The site on this CENP-V/GFA domain-containing protein from Pseudomonadota poses a problem of mixed chemistry. Its strands and neighbouring loops set hydrophobic side chains among glutamines, charged groups and backbone amides, so a partner has to cover the former while satisfying the hydrogen bonds of the latter.

The target sequence is: MSEKYFATGQCLCGKISYTIFAPPRVMSQCHCDDCRKATGTGHASNAFFKQQDVQIIGEPRSYDSVADSGSIVTRYFCPVCGSLLFGALGGIKNVLAVAVGSLDDSSWFKPSVIVYNKRKPHWDFMDPDIPTYAEMPPSVVKK

The binder, a nanobody, starts as: EVQLVESGGGVVQPGGSLRLSCVASRIDFSEIFMAWYRQTPGNQRDWLATINPRSYTGYADSVKGRFTVSRDNAKNTVYLQMNSLRPEDTALYYCRDYLGSYWGQGTLVTVSS

Predicted starting complex, target first:
Amino acid sequence: MSEKYFATGQCLCGKISYTIFAPPRVMSQCHCDDCRKATGTGHASNAFFKQQDVQIIGEPRSYDSVADSGSIVTRYFCPVCGSLLFGALGGIKNVLAVAVGSLDDSSWFKPSVIVYNKRKPHWDFMDPDIPTYAEMPPSVVKK
Amino acid sequence: EVQLVESGGGVVQPGGSLRLSCVASRIDFSEIFMAWYRQTPGNQRDWLATINPRSYTGYADSVKGRFTVSRDNAKNTVYLQMNSLRPEDTALYYCRDYLGSYWGQGTLVTVSS
């Protein structure tokens, strides 16, 4: 490979992997009920990229749900090992959320916002210096 | 309604080549990943190749080096160039909106002497 990349990642079993060629547009953490159930922990941690900057190898499976906002959220996971890898937000085209836990190196992840804090479990300690909202503030993901 | 229509299948001898086409309509083609799959009777569809909106590509190991995926956004078309075909490449070939739910109807490729 001769082209420089920003990041790589994969599912637990390695059957799905990805390469990212540009820095994220937005980095956030979310405590909503769907994010907690989809990740199996107290919050989701996502970095948002332009779809054109991501290449995927393998075949993720998807699941659609309706968020509190009424928008459809599609989550992509490995059907073999269950790892959650990507998300797509209804109404926001050209953006792919990447589950930060699937990155090979996540040391650059510096979330700028925490959302749905009203749904945070008391045991899920978060960085108090990150701007935090009870619900979704306007337009945290660039279109 | 989104439609994906594959074409270019046929009968070819081992070692031969075929080029498959898939024309997409009623979808924002230039903004989506496209992919090729194949299926033999009694088996699940196998992922073969993916191409993103900027034409970055990925391939399954079984076809890497022999198959090439490409796209022409002006024609809403994705292609699969298949070289050095083997009898085990005999299958029904599908294109797909990779991150979505839309599939083509398939085009049959038969590799036999």

Numbering runs sequentially along each chain, not by an antibody scheme. Every structure here is predicted, and every verdict on binding is computed from those structures rather than measured. Each variant is made from, and compared with, the best design so far, called the template.

Given Y56D and Y98G, the binder is predicted to bind far less readily. In the template, Y56 of CDR2 lies against target E3, F21 and Q55, while Y98 of CDR3 covers target I56 and P60 and hydrogen-bonds to the backbone of target G58. The variant has no reliable pose. Lost aromatic surface is a plausible cause, though neither swap can be blamed separately.

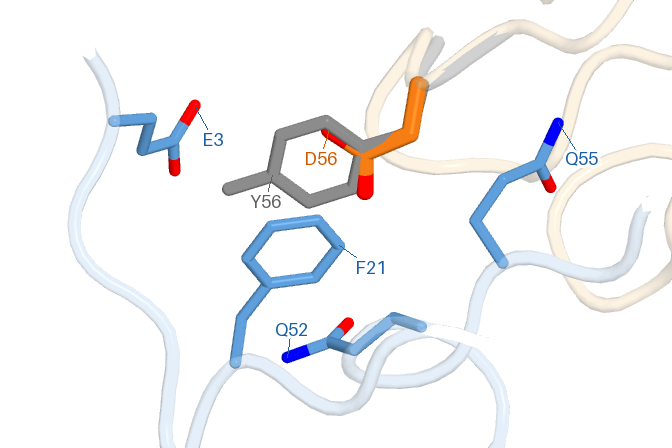
Y56D is laid onto the template's pose near target E3, F21 and Q55, with the old side chain gray, the new one orange and target residues blue. Each close-up shows one of several predicted models, with close polar atoms joined by dashes; the description keeps to bonds found in a majority of the models.

The variant with Y56T and L99M is modelled to bind much more weakly than the template. Threonine removes the ring at 56, and methionine replaces a CDR3 leucine that rests on target Y76 and hydrogen-bonds to it through the main chain. No trustworthy arrangement emerges to show which change matters.

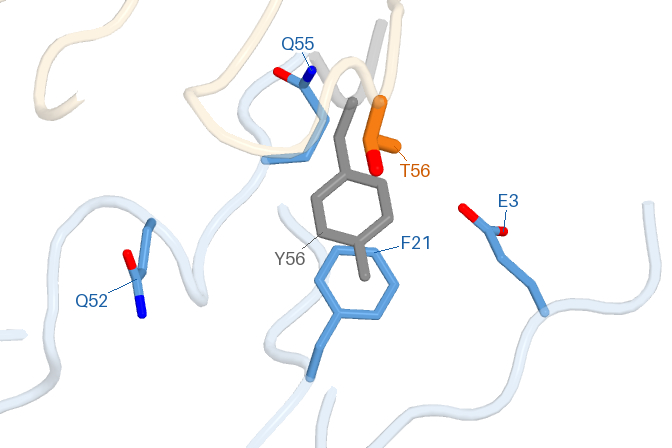
Y56T is shown beside target E3, F21, Q52 and Q55.

For L99N alone, computed binding is far weaker than the template's, and the docking is uncertain. Asparagine is close to leucine in size but polar, which suggests that the surface around target Y76 needs a hydrophobic partner.

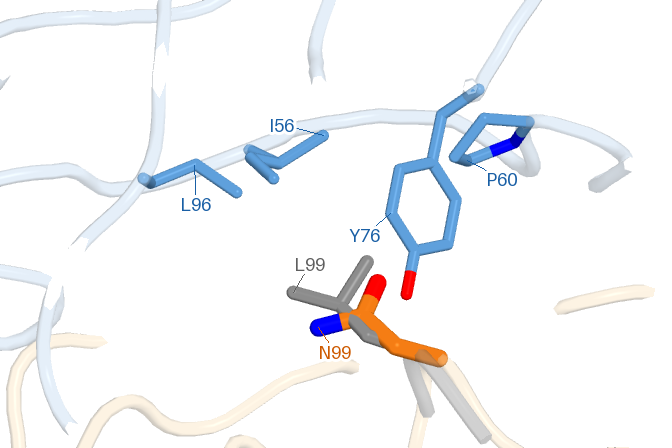
L99N is laid onto the template's pose near target I56, P60, Y76 and L96.

With F33L and R54Q in place, predicted binding is stronger than for the template. In CDR1, F33 touches target Q51, V54 and I56; the smaller L33 fits against Q51, Q55 and I56 and adds a main-chain hydrogen bond to Q51. In CDR2, R54 leans on target Q52 and forms a salt bridge with D53, whereas Q54 hydrogen-bonds to the Q52 backbone and to D53.

Nearby, binder I32 and L99 gain contact with target Q51, and binder N52 trades its bond to the target Q52 backbone for packing against Q55. Leucine may let the loops settle more closely, but the credit cannot be divided. Both swaps enter the template.

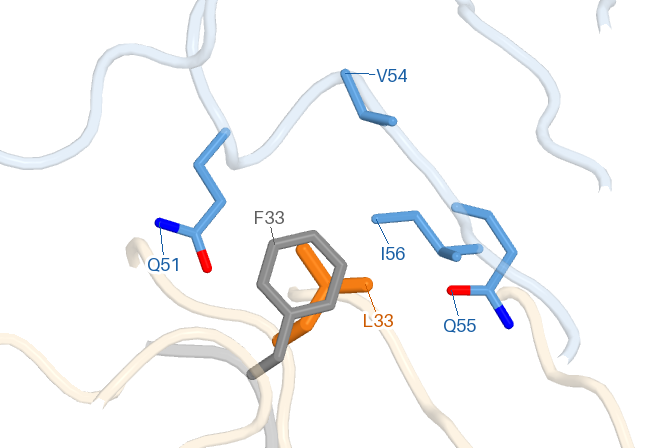
F33L is shown with target Q51, V54, Q55 and I56.

Carrying L33V, the binder is expected to attach far less firmly, and it cannot be placed with confidence. Valine is hydrophobic too, but shorter and branched next to the backbone, so it may fail to span target Q51, Q55 and I56 as leucine does.

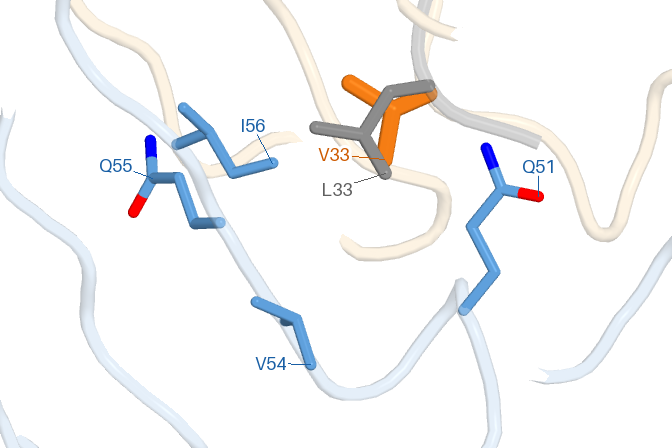
L33V is shown with target Q51, V54, Q55 and I56.

Given I32V, the binder is predicted to bind about as before. Either side chain at this CDR1 position touches target Q51, so the extra methyl seems dispensable, although binder L99 loses contact with target Q51 and I56. The template keeps isoleucine.

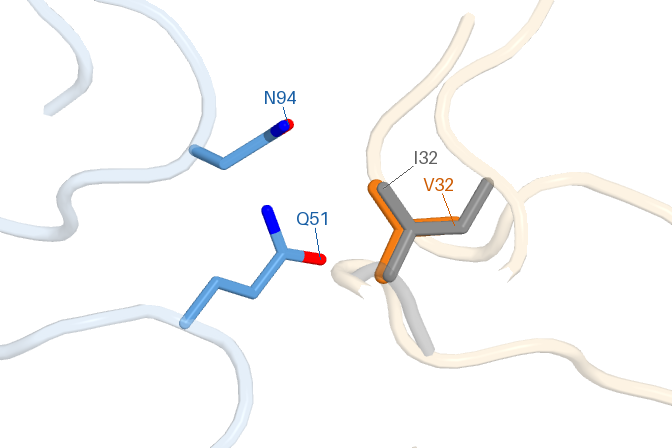
I32V is shown near target Q51 and N94.

The variant with D28I and G58A is modelled to bind much more weakly than the template. Binder D28, in CDR1, only grazes target K93 and N94, and binder G58, in CDR2, only brushes target Q55 and I57. Such light contacts explain little, and the variant's pose is unresolved. The cost might lie in losing a charge near lysine or in losing glycine's flexibility.

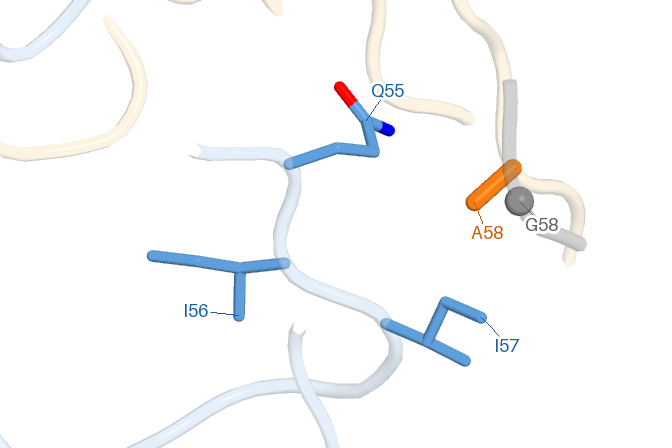
Binder G58A is shown beside target Q55, I56 and I57.

For L33P, computed binding falls far below the template's, with no dependable pose. L33 uses its main chain to hydrogen-bond to target Q51. Proline lacks an amide hydrogen and constrains the backbone, so it probably disturbs that bond as well as the packing.

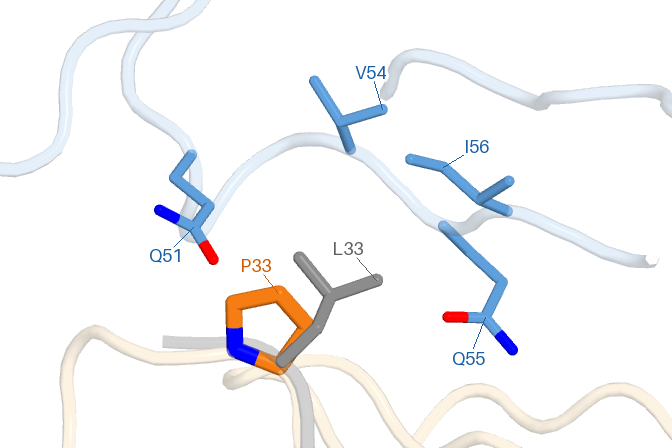
L33P is laid onto the template's pose near target Q51, V54, Q55 and I56.

With I51P and Y98F in place, predicted binding is much weaker, and the complex is ill defined. Binder I51 hardly meets target Q55, but proline could distort the start of CDR2. Phenylalanine keeps the ring at 98 but lacks the hydroxyl that can bond to the backbone of target G58. Either change could be responsible.

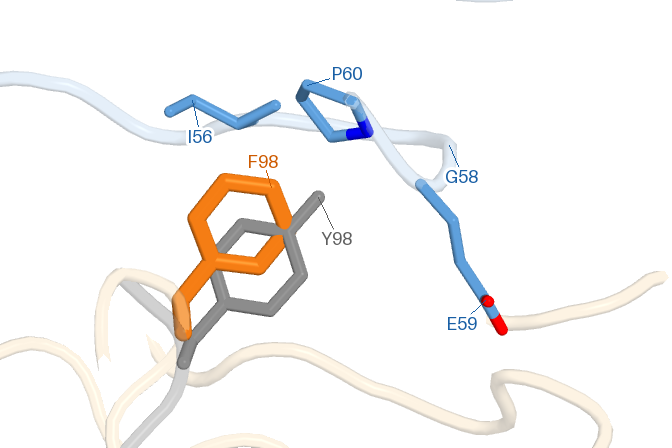
Y98F is shown with target I56, G58, E59 and P60.

Carrying L33D and N52D, the binder is expected to attach far less firmly, and no convincing pose appears. In the template, both residues lie against target Q55, and N52 hydrogen-bonds to the backbone of target V54. Aspartate is costly to bury and its charged side chain cannot donate a hydrogen bond, so both swaps are plausible liabilities.

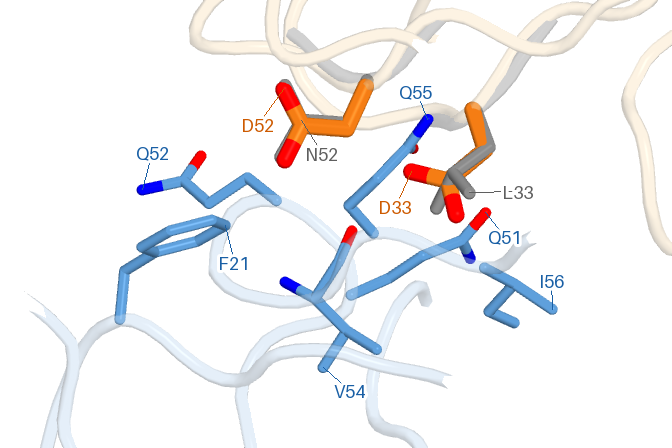
L33D and N52D are laid onto the template's pose near target Q51, Q52, V54, Q55 and I56.

Given L33N, the binder is predicted to bind far less readily. Asparagine finds a hydrogen bond to the backbone of target V54 but gives up leucine's contacts, and binder N52 loses its own bond to that backbone. Binder E31 and I32 stop packing against target N94 and Q51, respectively, although L99 gains target P60. The new contacts apparently do not repay the losses.

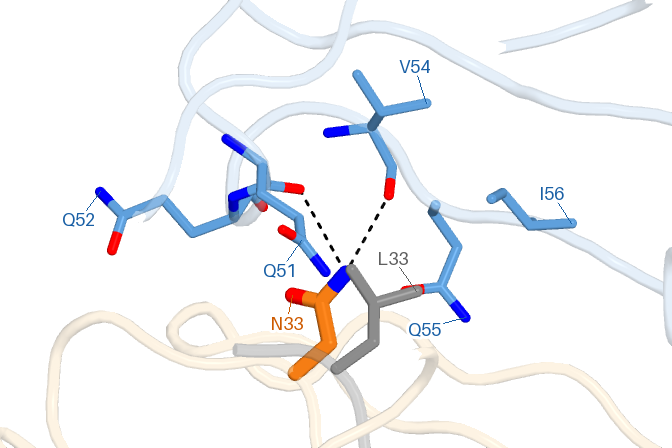
L33N is shown with target Q51, Q52, V54, Q55 and I56.

The L33S variant is modelled to bind more weakly than the template. Serine makes no lasting target contact, binder I32 and L99 let go of target Q51, and binder N52 exchanges its packing against target Q55 for its earlier bond to the Q52 backbone. Leucine thus seems to support its neighbours' contacts. Why serine costs less than valine or asparagine is unclear.

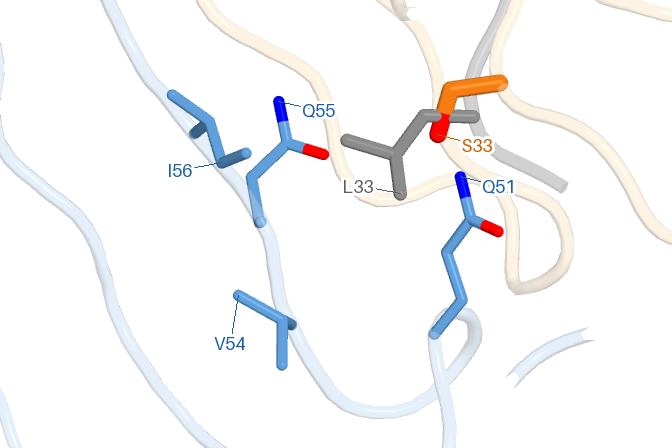
L33S is shown with target Q51, V54, Q55 and I56.

For G58N with Y59V, computed binding is far weaker than the template's, and the binder's placement is doubtful. In the template's CDR2, G58 skims target Q55 and I57, while Y59 has no persistent target contact. Crowding or an altered local fold is conceivable, but the contacts do not decide it.

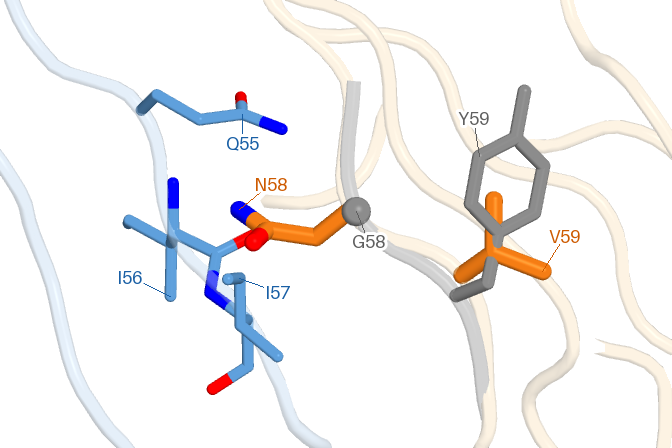
Binder G58N and Y59V are laid onto the template's pose near target Q55, I56 and I57.

With L99I in place, predicted binding is much weaker. Leucine nestles among target Q51, I56, Y76 and L96. Its isomer keeps the main-chain bond to Y76 and most of this packing, but misses I56. Side-chain shape appears to matter here, although the visible change is small for so large a penalty.

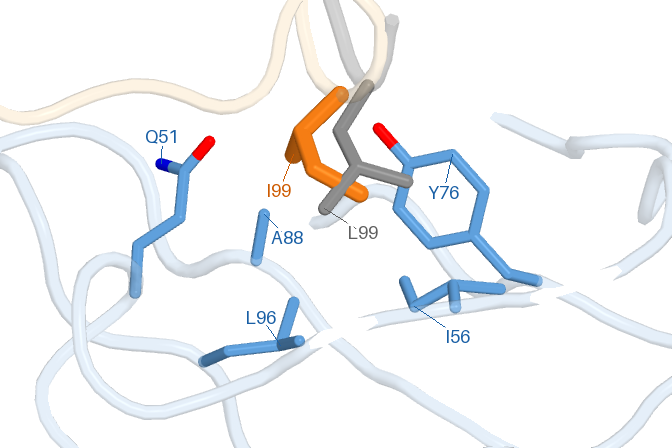
L99I is shown among target Q51, I56, Y76 and L96.

Carrying R96K, the binder is expected to attach more firmly. This CDR3 arginine forms a salt bridge with target E59 in the starting design, but holds no stable target contact in the present template, and neither does lysine. The swap keeps the positive charge on a smaller group; the contacts do not explain the gain. K96 joins the template.

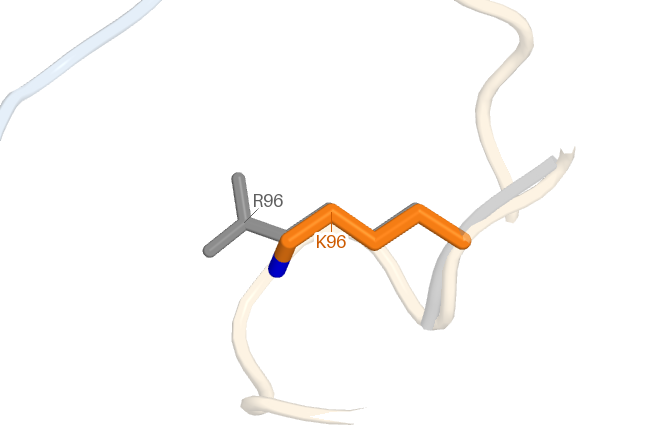
R96K is shown with no target residue close enough to be drawn.

Given Y98N and L99M, the binder is predicted to bind far less readily, without a credible pose. Asparagine removes the ring that covers target I56, and methionine changes the shape offered to target Q51, I56, Y76 and L96. Poorer CDR3 packing is likely, but each swap's share is unknown.

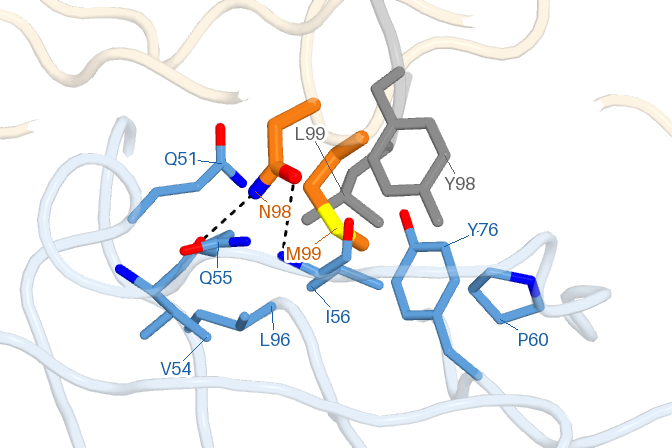
Y98N and L99M are shown with target Q51, I56, P60, Y76 and L96.

The variant with S30D and I51V is modelled to bind about as strongly as the template. Before and after, binder position 30 only grazes target Q52 and position 51 only grazes target Q55, which may explain the tolerance. Binder T57 gains a main-chain hydrogen bond to target Q55 without clear benefit, and neither swap is kept.

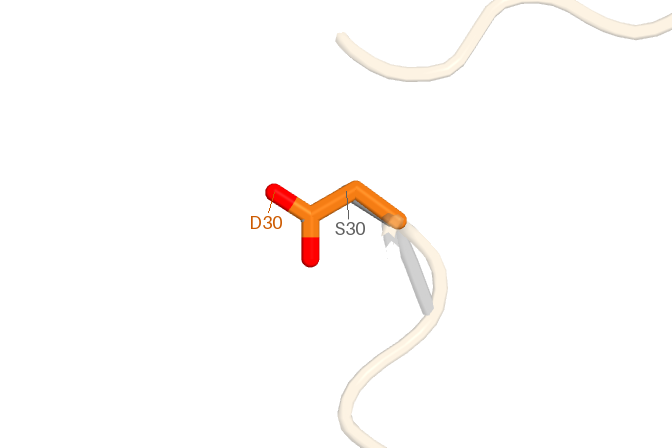
S30D is shown with no target residue close enough to be drawn.

The best design overall carries F33L, R54Q and R96K. Its interface is modelled with confidence, and it is predicted to bind more strongly than the starting design.

Its sequence is: EVQLVESGGGVVQPGGSLRLSCVASRIDFSEILMAWYRQTPGNQRDWLATINPQSYTGYADSVKGRFTVSRDNAKNTVYLQMNSLRPEDTALYYCKDYLGSYWGQGTLVTVSS

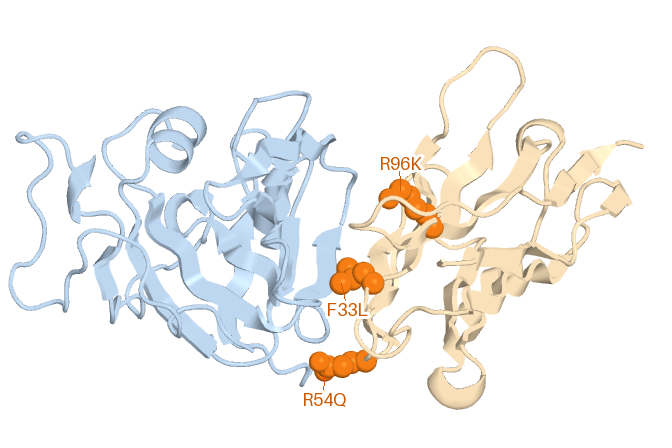
The whole final complex is shown with the target pale blue, the binder pale orange and the side chains changed by F33L, R54Q and R96K as orange spheres.

The predictions favor a binder that follows the target from Q51 to E59, pairing backbone hydrogen bonds with closely fitted hydrophobic groups. Leucine is the best side chain tried at binder 33, against target Q51, Q55 and I56, and at binder 99, against Q51, I56, Y76 and L96. Tyrosines at binder 56 and 98 and neutral amides at 52 and 54 are also favored, though only on the evidence of paired swaps, and lysine is preferred to arginine at binder 96. Framework Y37 and W47, never varied, together cover target I57 to E59.

Mild changes at binder 30, 32 and 51 appear tolerated. The predictions argue against short or polar side chains at binder 33, a polar or differently branched one at 99, and proline at 33. Less directly, they warn against proline at binder 51, replacing binder G58, or giving up the tyrosines at 56 and 98.